An antibody Fv against the ribosomal processing protease Prp

The surface we are looking at belongs to Prp, a ribosomal processing cysteine protease from Enterococcaceae. The patch covered by our binder, an antibody Fv, consisted mostly of strands with a few adjoining loops, and it offered a mixture of hydrophobic, acidic and basic side chains. Every verdict on binding here came from a computed assessment of a predicted structure, and nothing was measured.

The target sequence: MIKAEFFRKEADRIVSFEMSGHADFAESGSDIVCAAASVLAMNVVNSIEELAGYQPIVDIDDGYLFVEILSDLSDKQIEITDILMNSLYIGLRDIEKEYNIYIRVK

The starting Fv: VH: QVQLVQSGAEVKKPGASVKVSCKGSGYKGSILVIHWVRQAPGQRLEWIGEIVVNIEITRYNQKFKGRVTLTVDISASTAYMELSSLRSEDTAVYYCARLERRHGVLDIWGQGTLVTVSS VL: DVVMTQSPLSLPVTPGEPASISCRSSQSVLDDDGDTYLNWYLQKPGQSPQLLIYGISNRFSGVPDRFSGSGSGTDFTLKISRVEAEDVGVYYCMQRLDGLWTFGQGTKVEIK

H: and L: mark the binder's heavy and light chains, and residues without a prefix are the target's. Numbering runs sequentially along each chain and follows no antibody scheme.

In the starting model, the heavy-chain loops lay over I57, Y64 and F66 and reached the acidic E18 and D61, while CDR-L1 faced K3 and K106. Each mutant was made from, and compared with, the best design so far, which I will call the template.

Mutant 1. With L:D33R applied, predicted binding to the target was reduced. In CDR-L1, the aspartate had rested against K3 and K106 and formed a salt bridge with K106. The mutant could not be placed reliably, so we can only infer that a positive charge was unwelcome among these lysines.

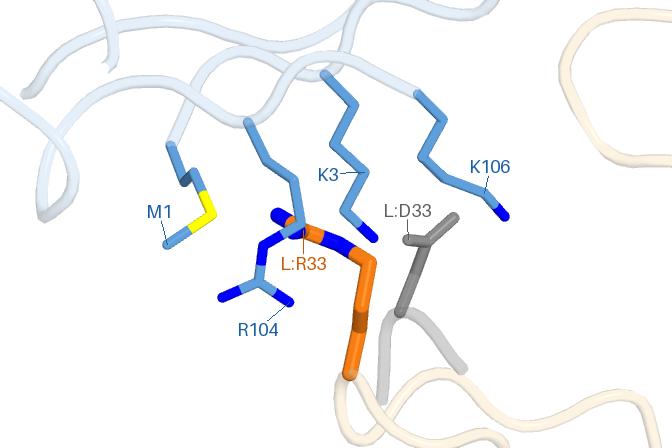
L:D33R laid onto the template's pose near K3, R104 and K106, with the old side chain gray, the new one orange and target residues blue. Here and below, any dashes link polar atoms that lie close in one sampled model; only those that persist from model to model count as bonds in the text.

Mutant 2. Against the target, the H:N54Y mutant was predicted to perform worse than the template. This CDR-H2 asparagine had touched I57 and hydrogen-bonded to the backbone of I69, while its own backbone bonded to S71. No dependable pose emerged for tyrosine, whose ring was perhaps too large for a spot that suited a short amide.

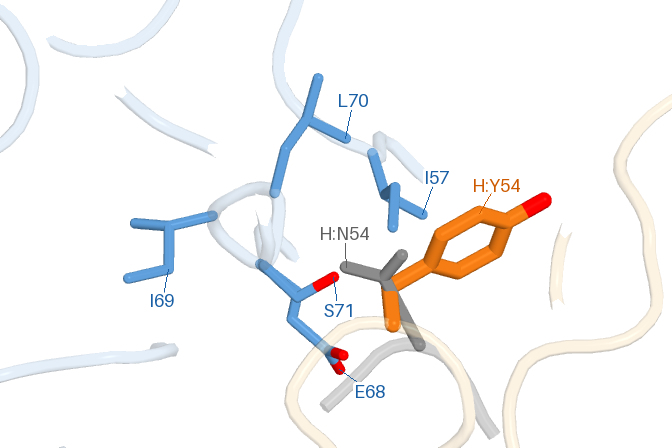
H:N54Y with target residues I57, I69 and S71.

Mutant 3. Consider H:R101K. Relative to the template, modelled affinity was lowered. The CDR-H3 arginine had paired with E18 and lain against F66. Lysine keeps the charge but lacks the flat guanidinium group that can lie along an aromatic ring. That may have mattered, although the mutant's pose was too uncertain to tell.

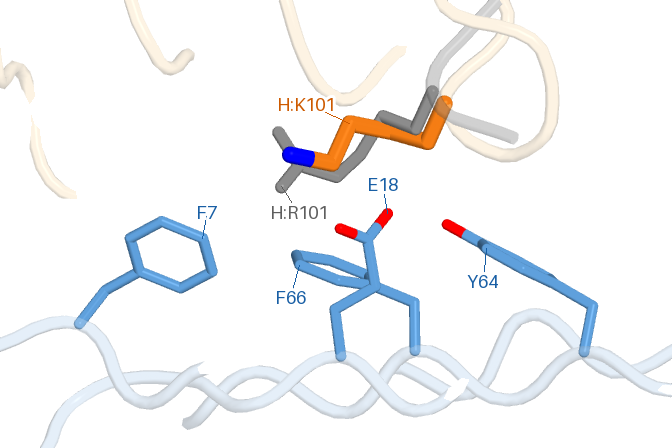
H:R101K with target residues E18, Y64 and F66.

Mutant 4. With H:N54P applied, binding was presumably weakened. Proline has no amide side chain to offer the backbone of I69, and it restricts the shape of its own loop. Either could have been the cause, and there was no trustworthy structure to separate them.

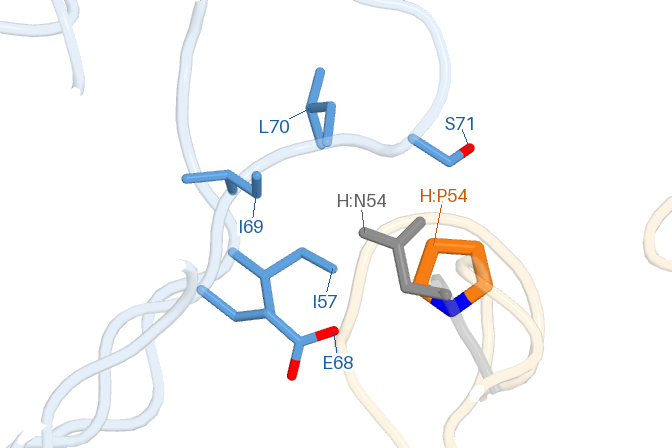
H:N54P laid onto the template's pose beside I57, I69 and S71.

Mutant 5. The L:D33W mutant was predicted to perform far better than the template. The salt bridge to K106 was gone, but tryptophan spread across K3, A4, E5, R104 and K106 and hydrogen-bonded to E5. Next door, L:D32 gained a backbone hydrogen bond to K106. Remember that lysine and arginine have long hydrocarbon stems: covering them with a broad ring was probably worth more than an exposed charge pair. This became the template.

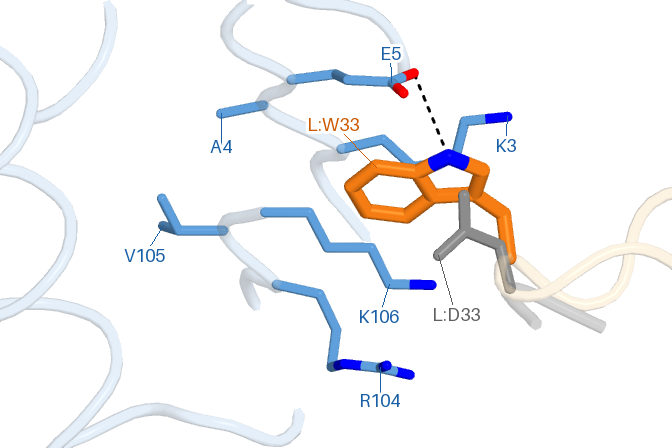
L:D33W with target residues K3, A4, E5, R104 and K106.

Mutant 6. Take H:L32D, in CDR-H1. Computed affinity fell relative to the template. Leucine had made hydrophobic contact with I57 and F66, whereas aspartate put a negative charge close to E68, where it was probably repelled. The salt bridge from H:R101 to E18 and the hydrogen bond from L:W33 to E5 also disappeared.

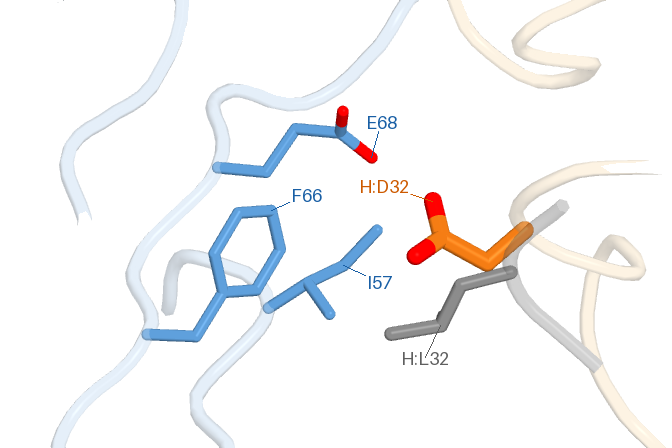
H:L32D with target residues I57, F66 and E68.

Mutant 7. With L:W33Y in place, predicted binding was greatly reduced. Tyrosine still lay against K3, R104 and K106 and found a hydrogen bond to the backbone of A4, while H:R102 added contact with D61. But the packing against A4 and E5 was lost, along with the bond to E5 and the one from L:D32 to K106. The smaller ring apparently covered too little of this patch.

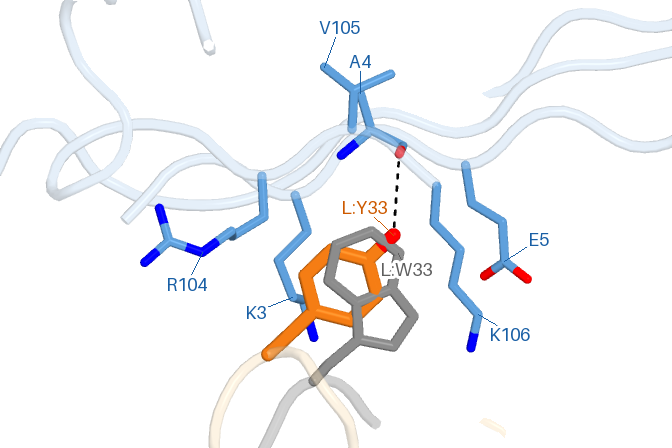
L:W33Y with target residues K3, A4, E5, R104 and K106.

Mutant 8. Against the target, L:W33Q performed far worse than the template in the prediction. Glutamine can donate a hydrogen bond, as tryptophan had to E5, but it has no comparable flat surface. The model settled on no clear pose, so the need for that surface remained an inference.

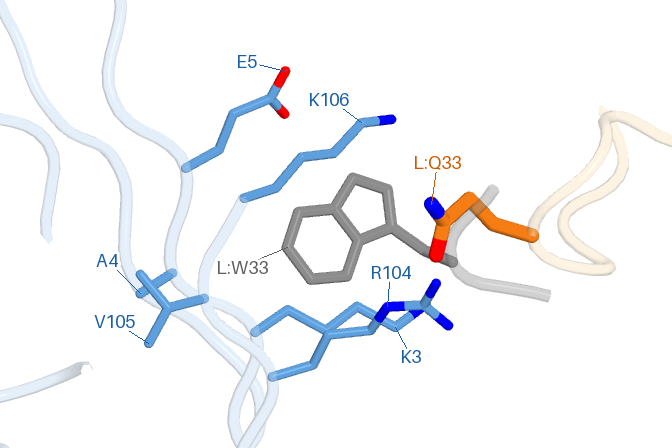
L:W33Q with target residues K3, E5, R104 and K106.

Mutant 9. Now consider H:N54F. Expected affinity dropped far below the template's. Phenylalanine could not supply the side-chain hydrogen bond to the backbone of I69, and its placement was unresolved. Together with tyrosine and proline, it suggested that this position needed a compact polar group.

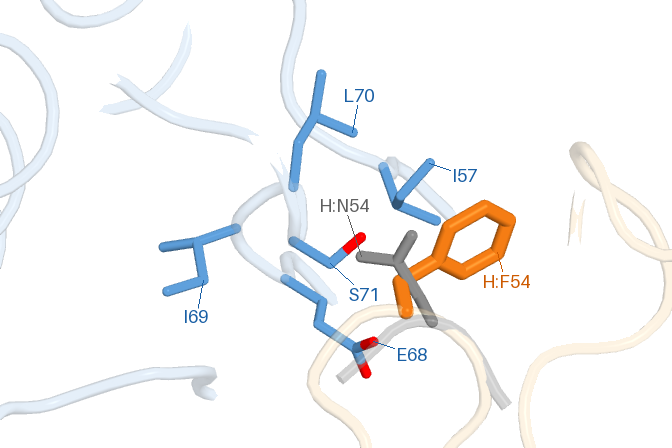
H:N54F with target residues I57, E68 and I69.

Mutant 10. With H:I31S applied, binding was presumably enhanced. The CDR-H1 isoleucine had made no steady contact, whereas serine sat against F66 and hydrogen-bonded to E68. There were costs, since H:L32 left I57 and F66, and H:R101 lost its bridge to E18. A small hydroxyl-bearing residue may have let the loop settle more favorably beside the acidic side chain. The mutation joined L:D33W in the template.

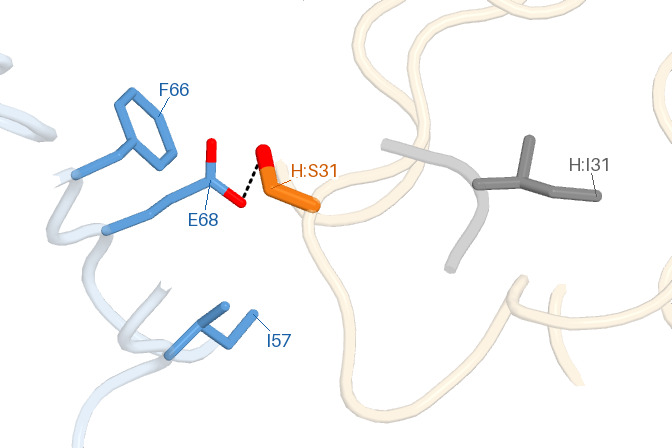
H:I31S, with the old binder laid onto the new pose, near I57, F66 and E68.

Mutant 11. The double mutant carrying L:W33Q and L:D35Q was predicted to perform far worse than the template. It gave up the tryptophan's broad contact and the salt bridge from L:D35 to K3, and yielded no reliable pose. L:W33Q alone had already been very costly, so we cannot say what the second mutation contributed.

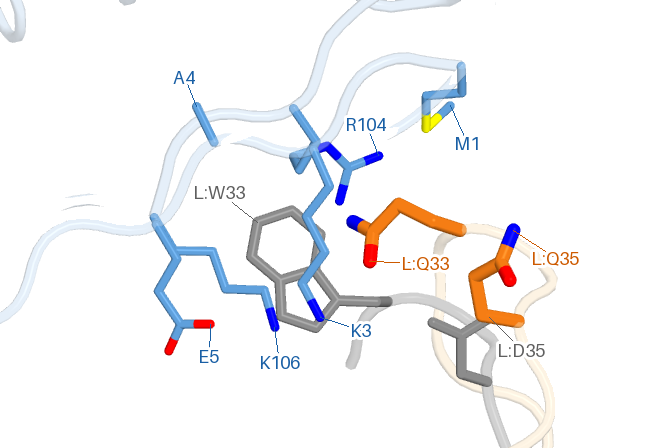
L:W33Q and L:D35Q with target residues K3, E5, R104 and K106.

Mutant 12. Consider H:I55P. Relative to the template, modelled affinity was sharply lowered. This CDR-H2 isoleucine had leaned on V15 and E68, and the mutant's contacts could not be established. Proline removes a backbone NH and constrains the chain, so it may have distorted the loop right beside H:N54.

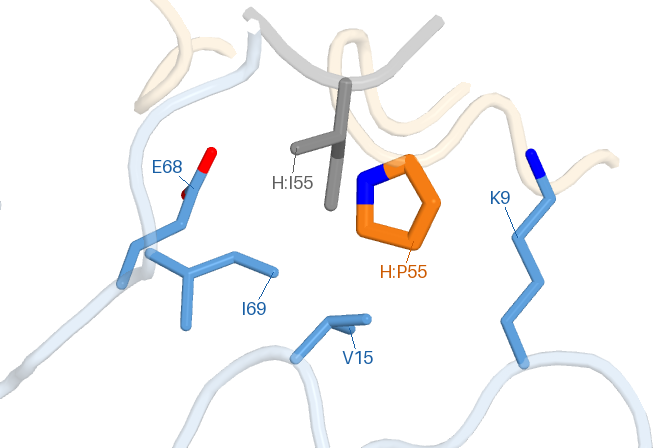
H:I55P with target residues K9, V15, E68 and I69.

Mutant 13. With H:S31L applied, predicted binding was reduced. Leucine touched I57, D59, F66 and E68, and H:R102 added contact with D61, but the serine's hydrogen bond to E68 was gone. Notice that wider contact did not help. Like isoleucine before it, leucine was probably a poorer neighbor for the carboxylates than a small hydroxyl.

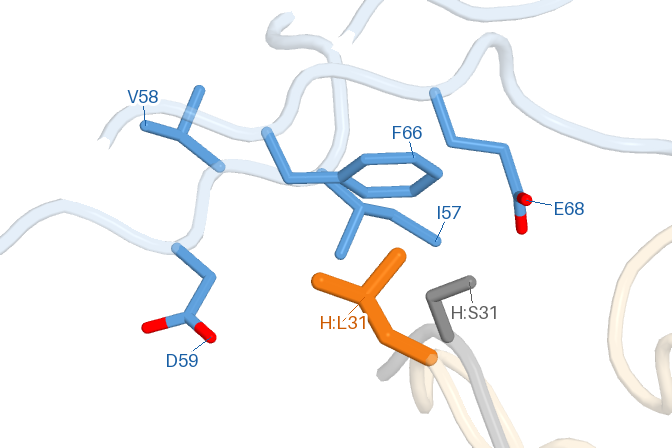
H:S31L with target residues I57, D59, F66 and E68.

Mutant 14. Against the target, the mutant combining H:R102K and H:G104K was computed to perform better than the template. In CDR-H3, H:K102 kept the arginine's salt bridge to D61, its hydrogen bond to the backbone of D62 and its contact with Y64, and also nestled against D61. H:K104 formed a salt bridge with E18, where glycine had lacked a steady partner. Meanwhile H:S31 switched its hydrogen bond from E68 to D59, H:R101 paired with E68, and L:D32 lost a backbone bond to R104. Extra positive charge plausibly suited this acidic stretch, but neither mutation was tried alone, so the credit stays with the pair. Both were carried forward.

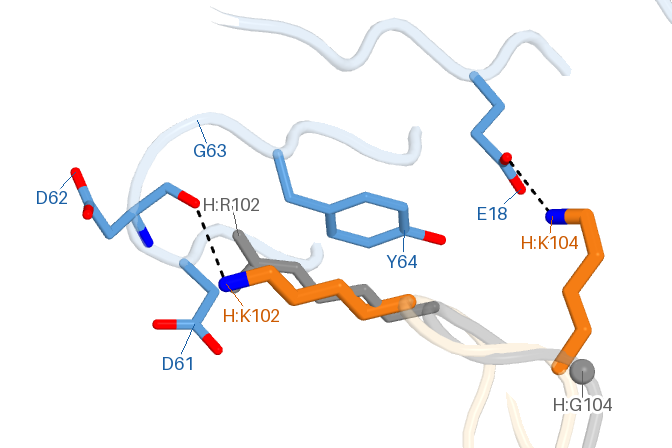
H:R102K and H:G104K with target residues E18, D61, D62 and Y64.

Mutant 15. Take H:R101F. Predicted affinity fell far below the template's. Phenylalanine kept the contact with F66 but could not pair with E68. H:S31 lost its bond to D59, and H:K102 lost its packing against D61 and its bond to D62. New contacts from H:I55 to K9 and I69 evidently did not compensate. The arginine may have helped to organize the surrounding polar contacts.

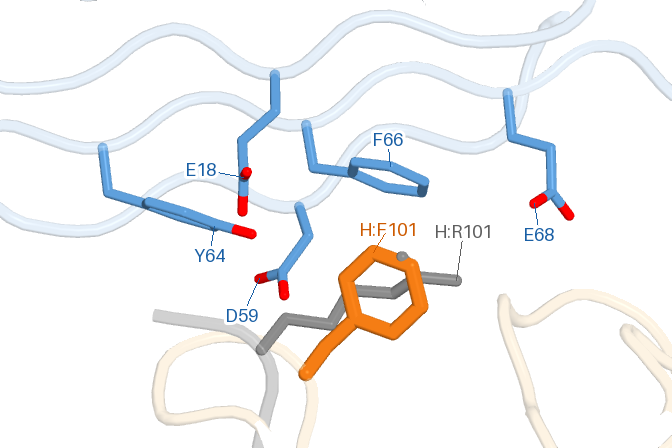
H:R101F with target residues D59, Y64, F66 and E68.

Mutant 16. With H:G29A applied, binding was presumably maintained. The CDR-H1 glycine had only grazed I57, and alanine merely brushed I57 and L70, as one might expect at the rim of an interface. The bridge from H:R101 to E68 disappeared at no evident cost. The template stayed as it was.

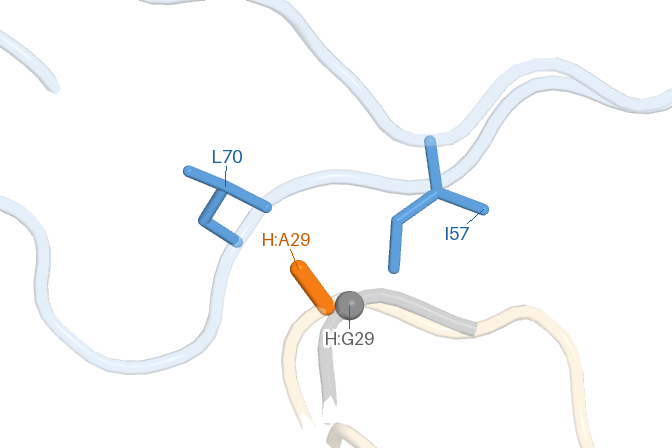
H:G29A with target residues I57 and L70.

Mutant 17. The H:I55N mutant was predicted to perform on par with the template. Isoleucine's packing against V15 and E68 gave way to glancing contact with E68 and S71. H:R101 lost its bridge to E68 but gained contact with Y64, and L:W33 regained its bond to E5. This tolerance suggested that proline's trouble here had come from the backbone. The mutation was not kept.

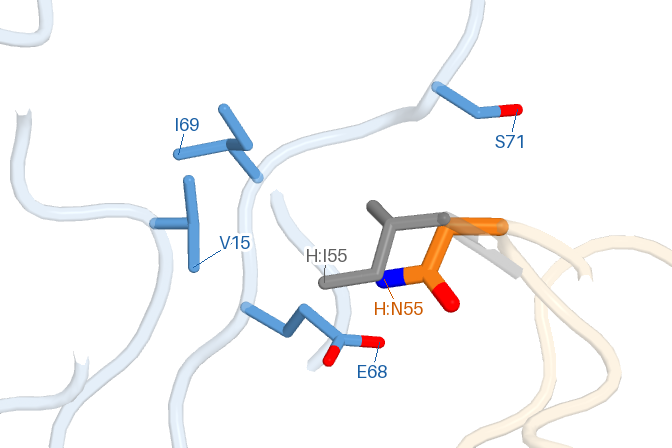
H:I55N with target residues V15, E68 and S71.

The best design overall was therefore mutant 14, carrying L:D33W, H:I31S, H:R102K and H:G104K. It was predicted to bind far better than the start, and its interface was modelled with confidence.

Its sequence: VH: QVQLVQSGAEVKKPGASVKVSCKGSGYKGSSLVIHWVRQAPGQRLEWIGEIVVNIEITRYNQKFKGRVTLTVDISASTAYMELSSLRSEDTAVYYCARLERKHKVLDIWGQGTLVTVSS VL: DVVMTQSPLSLPVTPGEPASISCRSSQSVLDDWGDTYLNWYLQKPGQSPQLLIYGISNRFSGVPDRFSGSGSGTDFTLKISRVEAEDVGVYYCMQRLDGLWTFGQGTKVEIK

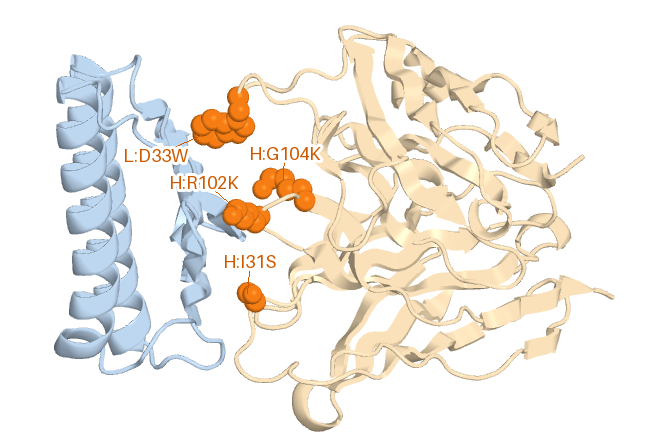
The whole final complex, with the target pale blue, the binder pale orange and the side chains that differ from the start as orange spheres.

So what does this target want from a binder? On the light chain, the predictions favored tryptophan at L:33, spread over K3, A4, E5, R104 and K106. Aspartate, tyrosine and glutamine all fell far short of it, and arginine fared worse than aspartate. Beside it, the backbone of L:D32 bonded to K106 and L:D35 paired with K3, although neither position was changed on its own.

On the heavy chain, they favored small polar residues where hydrophobic and acidic groups met: serine at H:31, beside F66 and D59, and asparagine at H:54, touching I57 and bonding to E68 and the backbone of I69. H:I55 and H:I57 added contact with V15 and K9, respectively. They also favored a positive CDR-H3, with arginine in particular at H:101 against F66, and the lysines at H:102 and H:104, taken together, facing D61 and E18.

The predictions left room for alanine at H:29 and asparagine at H:55. They argued against proline at H:54 or H:55, aromatic rings at H:54, bulky aliphatic side chains at H:31, lysine or phenylalanine at H:101, and a negative charge at H:32, close to E68.